Interface mutations in a minibinder designed against FliJ

The target was the flagellar protein FliJ from Desulfobacterales.

Target sequence: MKPFTFRLDKILDYRGYLMKRAQIDLSVARNECKRIEEEIEKLSQKKVATAAECIDEGIKGIDVARYQIYKAFLHGLDEGLENAHAGLIEGEKQVLAQKAVLKKKSIKKKALEMLKEMQHKKHKETSIREEQKTLDEIVLIGREAKR

Starting binder sequence: SRRERYLRMLRRVAREYKRAKRQGISDEEFARRVGEQYRGAKRYVRAMLALLLVLFEDANDDQIEEAIRILAYYLVDLDEEYERRRR

Predicted starting complex, target first:
């Protein structure tokens, strides 16, 4: 079988590179969302623990100044949670944007892969026919030699 | 010949794309116009046009011409397969 060559391989390789870059950009965007989700979990756990501590101190007869410190800290945690949730919404928008970019790059690479496969299939069919012709010619020569 | 007719068709679409690009027409709108223009064509013809349209953004003229030659050649094979299946 003769070697197959695809003259658009340089474009195919370039589109492969662009697709790999888009995969990395998507991974970076997903990792940022994961980091923010972990921060939300940490703040949520601290809020629950602090609220429970505040109740326990209240039973023991907490003074007003100390209660105000707990209340201010809990309000700070609530603000942190609101900011983190807003950041997560923006991070999720970025993930969707990077998914769309990756999809476009993947489609463009796939189109060239399909074109390459079409040409490769035709190349194989042609090579098989030429090999069969050569074999037929060899058989014909052998039959004439026997006569 | 069938191949020459397909070559002319694909080269016309490539020229129309360049004109549309200079006029500020988006790739999505151009694809829609090509789909409408060839709505009566066989499904495999429309599929090969779709493949060509995907190549336009990053390909130079020589690369587009190479793709056109591959597609025209394959469209002849698809015509023969289509006619064989109708028997």
């Amino acid at each position: 079988m003769k070697p197959f060559t695809f003259r658009l391989d340089k474009i195919l390789d370039y589109r492969g590179y662009l697709m790999k870059r888009a995969q990395i950009d998507l991974s970076v965007a997903r990792n940022e969302c994961k980091r923010i989700e972990e921060e939300i979990e940490k703040l949520s756990q601290k809020k629950v623990a602090t609220a429970a501590e505040c109740i326990d101190e209240g039973i023991k007869g907490i003074d007003v100044a100390r209660y105000q410190i707990y209340k201010a800290f809990l309000h700070g945690l609530d603000e942190g949670l609101e900011n983190a949730h807003a950041g997560l919404i923006e991070g999720e928008k970025q993930v969707l944007a990077q998914k769309a970019v990756l999809k476009k790059k993947s489609i463009k690479k796939k189109a060239l892969e399909m074109l390459k496969e079409m040409q490769h299939k035709k190349h194989k069919e042609t090579s098989i026919r030429e090999e069969q012709k050569t074999l037929d010619e060899i058989v014909l020569i052998g039959r004439e030699a026997k006569r | 010949s069938r191949r020459e007719r397909y070559l002319r068709m694909l080269r016309r679409v490539a020229r129309e794309y360049k004109r549309a690009k200079r006029q500020g027409i988006s790739d999505e709108e151009f694809a829609r116009r090509v789909g409408e223009q060839y709505r009566g064509a066989k499904r495999y013809v429309r599929a090969m046009l779709a493949l060509l349209l995907v190549l336009f953004e990053d390909a130079n003229d020589d690369q587009i011409e190479e793709a056109i030659r591959i597609l025209a050649y394959y469209l002849v094979d698809l015509d023969e397969e289509y006619e064989r299946r109708r028997r």

All structures and effects on binding described here were predicted by computation, and none was measured.

The first variant carried the binder mutation D58Q, which was predicted to be deleterious. In the starting design, D58 lay on the binder's third helix and formed a salt bridge with target R15. The variant could not be placed on the target with confidence, so its contacts were unknown. Glutamine is polar but uncharged, and it may have given up the ion pair while offering little in exchange. The starting design remained the parent, the best design so far and the basis for the next variant.

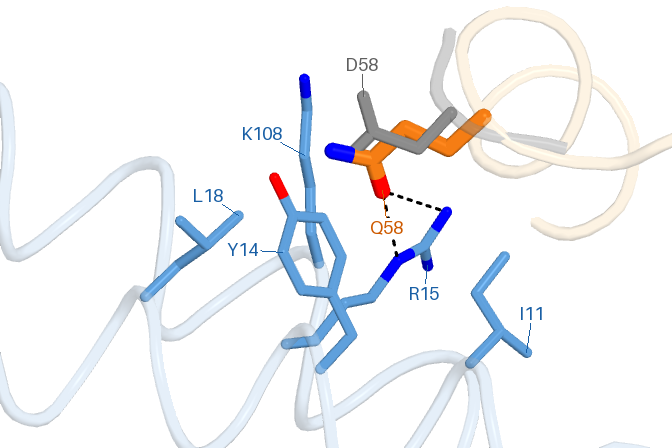
Binder mutation D58Q, with the old side chain in gray, the new one in orange and target residues I11, Y14, R15, L18 and K108 in blue. Dashes in these pictures mark polar contacts in a single prediction; the text follows the consensus of the predictions, so the two can differ.

Introduced together, V54E and D77L were also predicted to be deleterious. Binder V54, on helix 3, had rested against target K108 and A111, while D77, on helix 4, had formed a salt bridge with target K122. No reliable complex was obtained. Either a carboxylate in a nonpolar contact or the removal of an acid beside a lysine could have been costly, but the effects could not be separated.

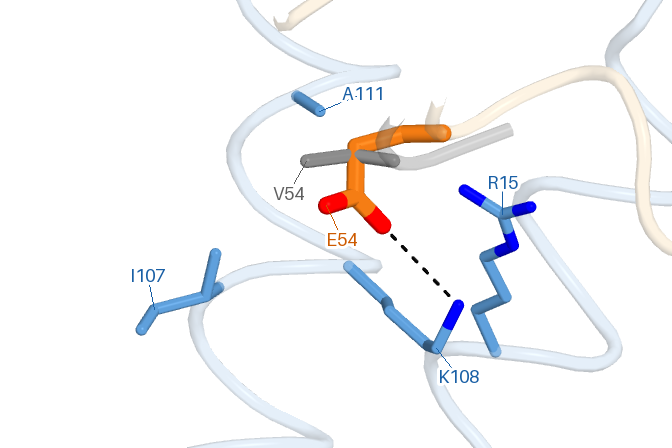
Binder mutation V54E beside target R15, I107, K108 and A111.

L51V was predicted to be neutral and was not retained. On binder helix 3, L51 had contacted target A111, M114 and M118. The shorter valine kept A111 and exchanged the methionines for target L115, while binder E66 ceased to pack against target R7. One set of hydrophobic contacts appeared to have substituted for another at little net cost.

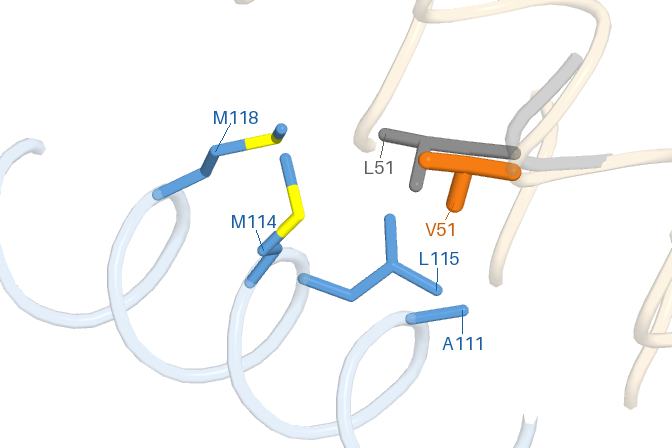
Binder mutation L51V with target A111, M114, L115 and M118.

The charge reversal E57K was predicted to be deleterious. In the parent, E57 on helix 3 lay against target K108 and formed a salt bridge with it. The variant had no dependable placement, but a lysine here would have faced another positive charge, plausibly turning attraction into repulsion.

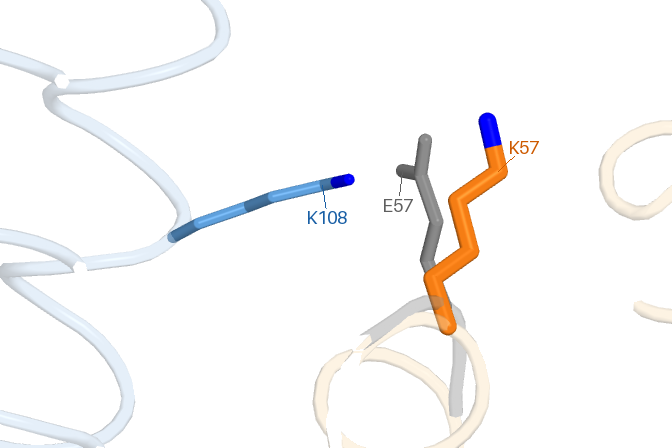
Binder mutation E57K next to target K108.

The combination of L51I and Y74N was predicted to be beneficial. Binder I51 kept the contacts with target A111 and M114 but no longer reached M118, whereas N74, on helix 4, touched target M118 as the tyrosine had. Binder I70 and L71 now also met M118, and E66 gained a hydrogen bond to target Q119. Packing was lost between binder E66 and target L8, and between binder D77 and target K122. The altered side chains may have let helix 4 settle more closely around the methionine, although neither mutation could be credited alone. Both were carried forward in the new parent.

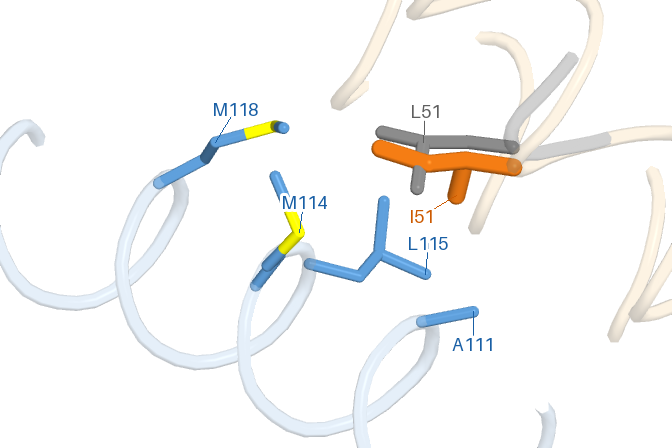
Binder mutation L51I among target A111, M114, L115 and M118.

In this background, E57F was predicted to be strongly deleterious. Binder E57 had still been paired with target K108, and with phenylalanine in its place no trustworthy complex emerged. An aromatic ring can lie along a lysine side chain, but here it was apparently a poor substitute for a complementary charge.

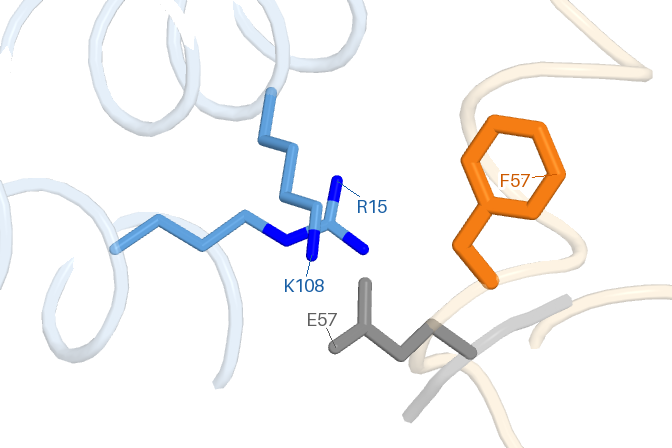
Binder mutation E57F with target R15 and K108.

Shortening a leucine on helix 3 through L55V was predicted to be beneficial. Binder L55 had contacted target L112, whereas V55 contacted L8, in a loop near the start of the target chain. Binder E57 gained a salt bridge with target R15, and binder D58 came against target I11, which binder Q63 no longer touched. The smaller hydrophobic side chain may have allowed this end of helix 3 to sit better against the target. This variant became the parent.

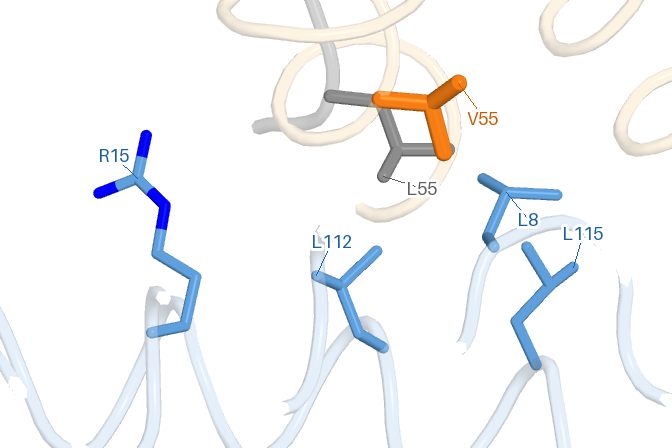
Binder mutation L55V with target L8, R15, L112 and L115.

For R69E, on helix 4, the predicted effect was deleterious. Binder R69 had been close to the like charge of target R7, while E69 made no consistent contact with the target. Elsewhere, binder Y73 gained a hydrogen bond to target E125. Removing an apparent repulsion might have been expected to help, so the contacts did not explain the result. R69 was kept.

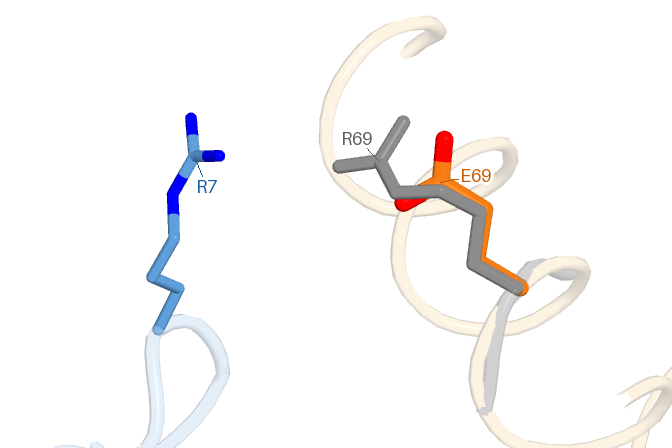
Binder mutation R69E and target R7.

I70F was predicted to be strongly deleterious. Binder I70 projected from helix 4 against target L115, M118 and Q119, and phenylalanine reached the same residues. The losses lay around it: binder I51 parted from target M114, binder L71 parted from target L115, and binder E66 lost its hydrogen bond to target Q119. The larger, rigid ring probably held its own contacts at the expense of its neighbors' fit.

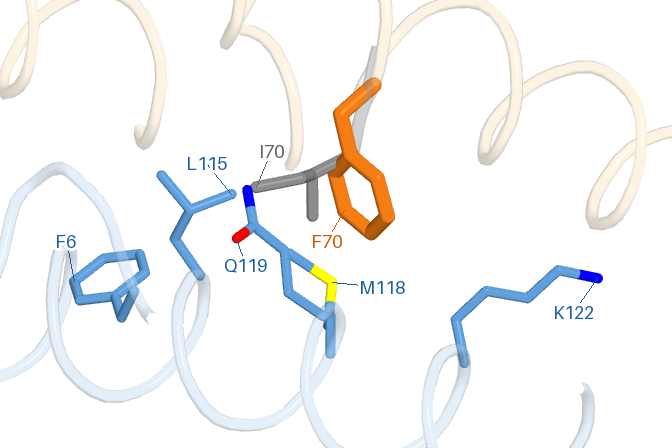
Binder mutation I70F among target F6, L115, M118, Q119 and K122.

A variant with E66R and L71F, both on helix 4, was likewise predicted to be strongly deleterious. Binder E66 had lain against target R7 and hydrogen bonded to Q119. R66 still touched R7, but it brought a like charge close and lacked the hydrogen bond. Binder F71 kept the leucine's contacts with target L115 and M118. On helix 3, V55 moved from target L8 to A111 and L112, and V54 gained a backbone hydrogen bond to target R15. Binder E57 lost its salt bridge with that arginine, and binder I51 lost a contact it had made in the parent with target L115. Repulsion, added bulk or both may have shifted the binder.

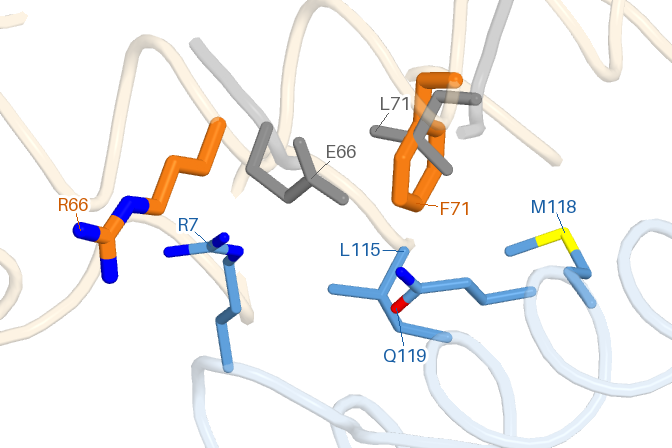
Binder mutations E66R and L71F with target R7, L115, M118 and Q119.

Placing arginine on helix 3 through E57R was predicted to be strongly deleterious. The parent's glutamate formed salt bridges with target R15 and K108, and the variant could not be positioned reliably. As with lysine at this position, the likely cause was a positive side chain directed at an already positive patch.

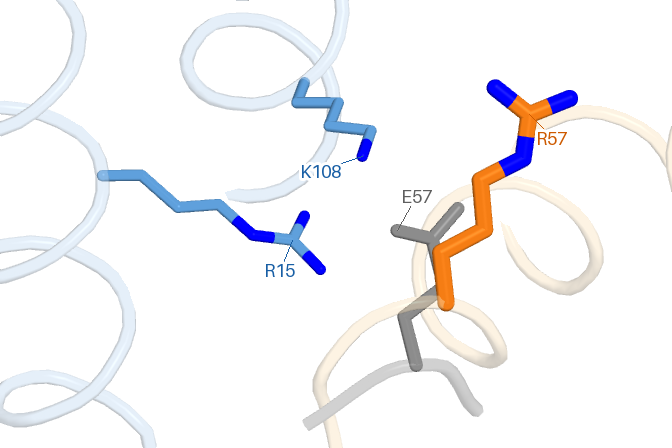
Binder mutation E57R beside target R15 and K108.

I51W was also predicted to have a strongly deleterious effect. In the parent, I51 fitted against target A111, M114 and L115, but the arrangement of the mutant complex was uncertain. Leucine, valine and isoleucine had all been accommodated here, which suggested that the site accepted aliphatic side chains of modest size and lacked room for an indole ring.

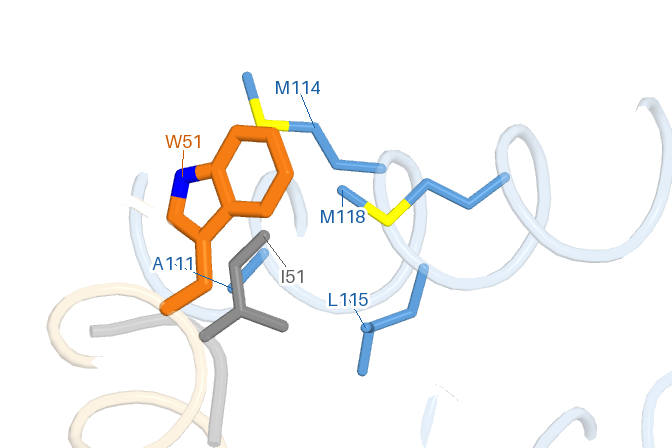
Binder mutation I51W with target A111, M114, L115 and M118.

E57Q was predicted to be deleterious. Binder Q57 still lay against target K108 and made a backbone hydrogen bond with R15, but the glutamate's salt bridges to these residues were gone. Binder D58 paired with target K108 and left I11, binder V55 left target L8, and binder V54 and Q63 gained contacts with target I107 and I11, respectively. Because glutamine preserves the approximate shape of glutamate, this variant gave the clearest indication that the negative charge itself mattered at position 57.

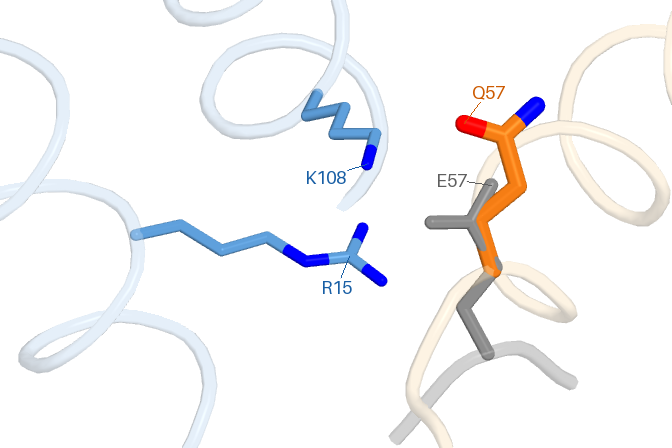
Binder mutation E57Q with target R15 and K108.

Together, Q63I and A67F were predicted to be strongly deleterious. Both positions lay on binder helix 4, where Q63 had touched target L8 and A67 had touched target L115. The variant yielded no credible binding arrangement. An alanine in direct contact often leaves little spare room, so crowding by phenylalanine was plausible, although a contribution from Q63I could not be excluded.

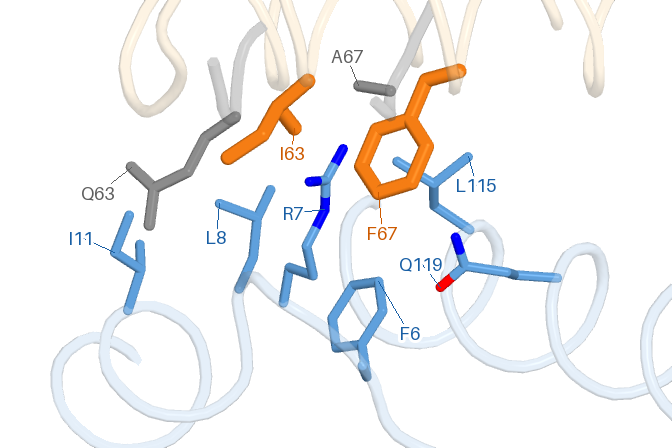
Binder mutations A67F and Q63I with target F6, R7, L8, I11, L115 and Q119.

D58L, on helix 3, was predicted to be beneficial. Binder D58 had contacted target I11 and formed a salt bridge with R15. Leucine gave up the ion pair and lay against target I11, Y14 and R15, while binder Y73 gained a hydrogen bond to target E125. An isoleucine, a tyrosine ring and the aliphatic stem of an arginine offer considerable nonpolar surface, and covering it probably outweighed the lost charge. The polar glutamine tried in the starting design would have offered less compensation of this kind. D58L was incorporated into the parent.

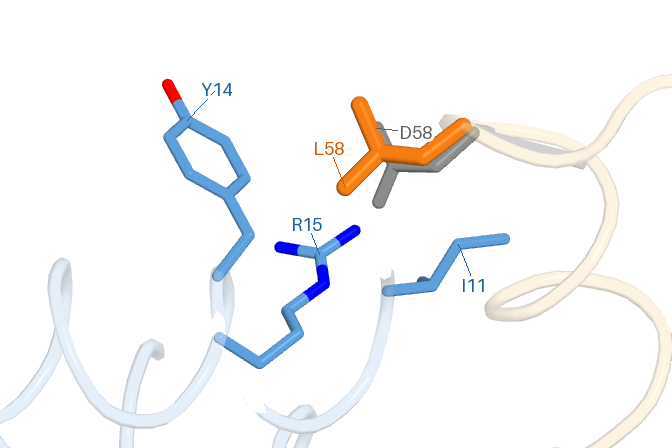
Binder mutation D58L beside target I11, Y14 and R15.

Pairing V54Q with I70F was predicted to be strongly deleterious. Binder V54 had contacted target K108, A111 and L112, and binder I70 had contacted target L115, M118 and Q119. The new contacts could not be assigned with confidence. I70F alone had been strongly deleterious in an earlier parent and might have accounted for the outcome, leaving the effect of V54Q unresolved.

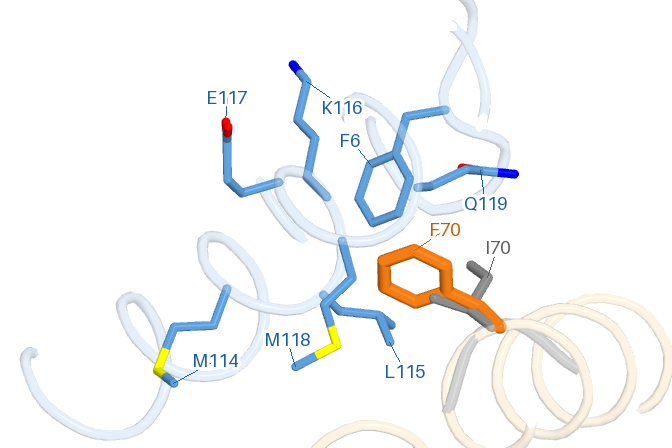
Binder mutation I70F, with the variant laid onto the earlier design's pose, among target F6, M114, L115, K116, E117, M118 and Q119.

The variant combining Q63E and Y73D was predicted to be neutral. Binder E63 touched target L8, as glutamine had. Binder Y73 had rested against target K122 and hydrogen bonded to E125, whereas D73 only grazed K122. Binder D77 gained a salt bridge with that lysine, and binder V54 lost contact with target L112. The gains and losses may have roughly cancelled, and neither mutation was retained.

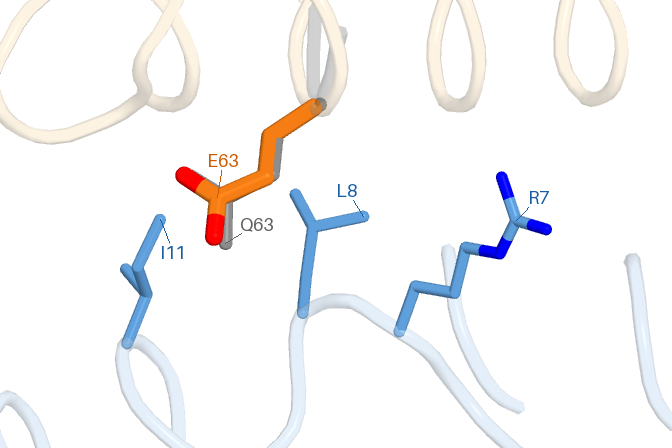
Binder mutation Q63E beside target R7, L8 and I11.

The best design overall therefore carried L51I, L55V, D58L and Y74N. It was predicted to bind far better than the starting design, and its interface was modelled with confidence.

Final binder sequence: SRRERYLRMLRRVAREYKRAKRQGISDEEFARRVGEQYRGAKRYVRAMLAILLVVFELANDDQIEEAIRILAYNLVDLDEEYERRRR

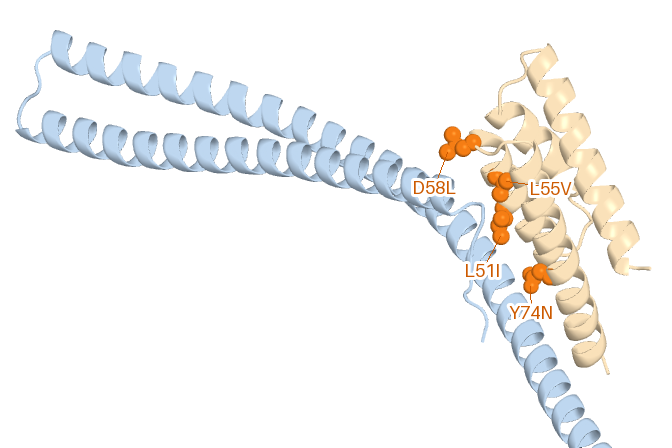
The whole final complex, with the target in pale blue, the binder in pale orange and the side chains that differ from the starting design as orange spheres.

Taken together, the predictions favored a binder that presented small to medium aliphatic side chains along helices 3 and 4. Binder M48, I51, V54, A67, I70 and L71 covered the hydrophobic stretch formed by target A111, L112, M114, L115 and M118. Valine was preferred to leucine at binder position 55, where it met target L8, and leucine was preferred to aspartate at position 58, against target I11, Y14 and R15. Asparagine at binder position 74 was supported only in combination with isoleucine at 51.

Around this core, the clearest predicted preference was for glutamate at binder position 57, paired with target R15 and K108, where every replacement tried was deleterious. Binder E66 and Y73 supplied hydrogen bonds to target Q119 and E125, though neither was mutated alone, and R69 was preferred to glutamate for reasons the contacts did not reveal. The predictions argued against removing or reversing the charge at binder position 57 and against large aromatic side chains at 51 and 70. With less certainty, because these mutations came in pairs, they also disfavored aromatic rings at 67 and 71, a polar or charged residue at 54 and a positive charge at 66.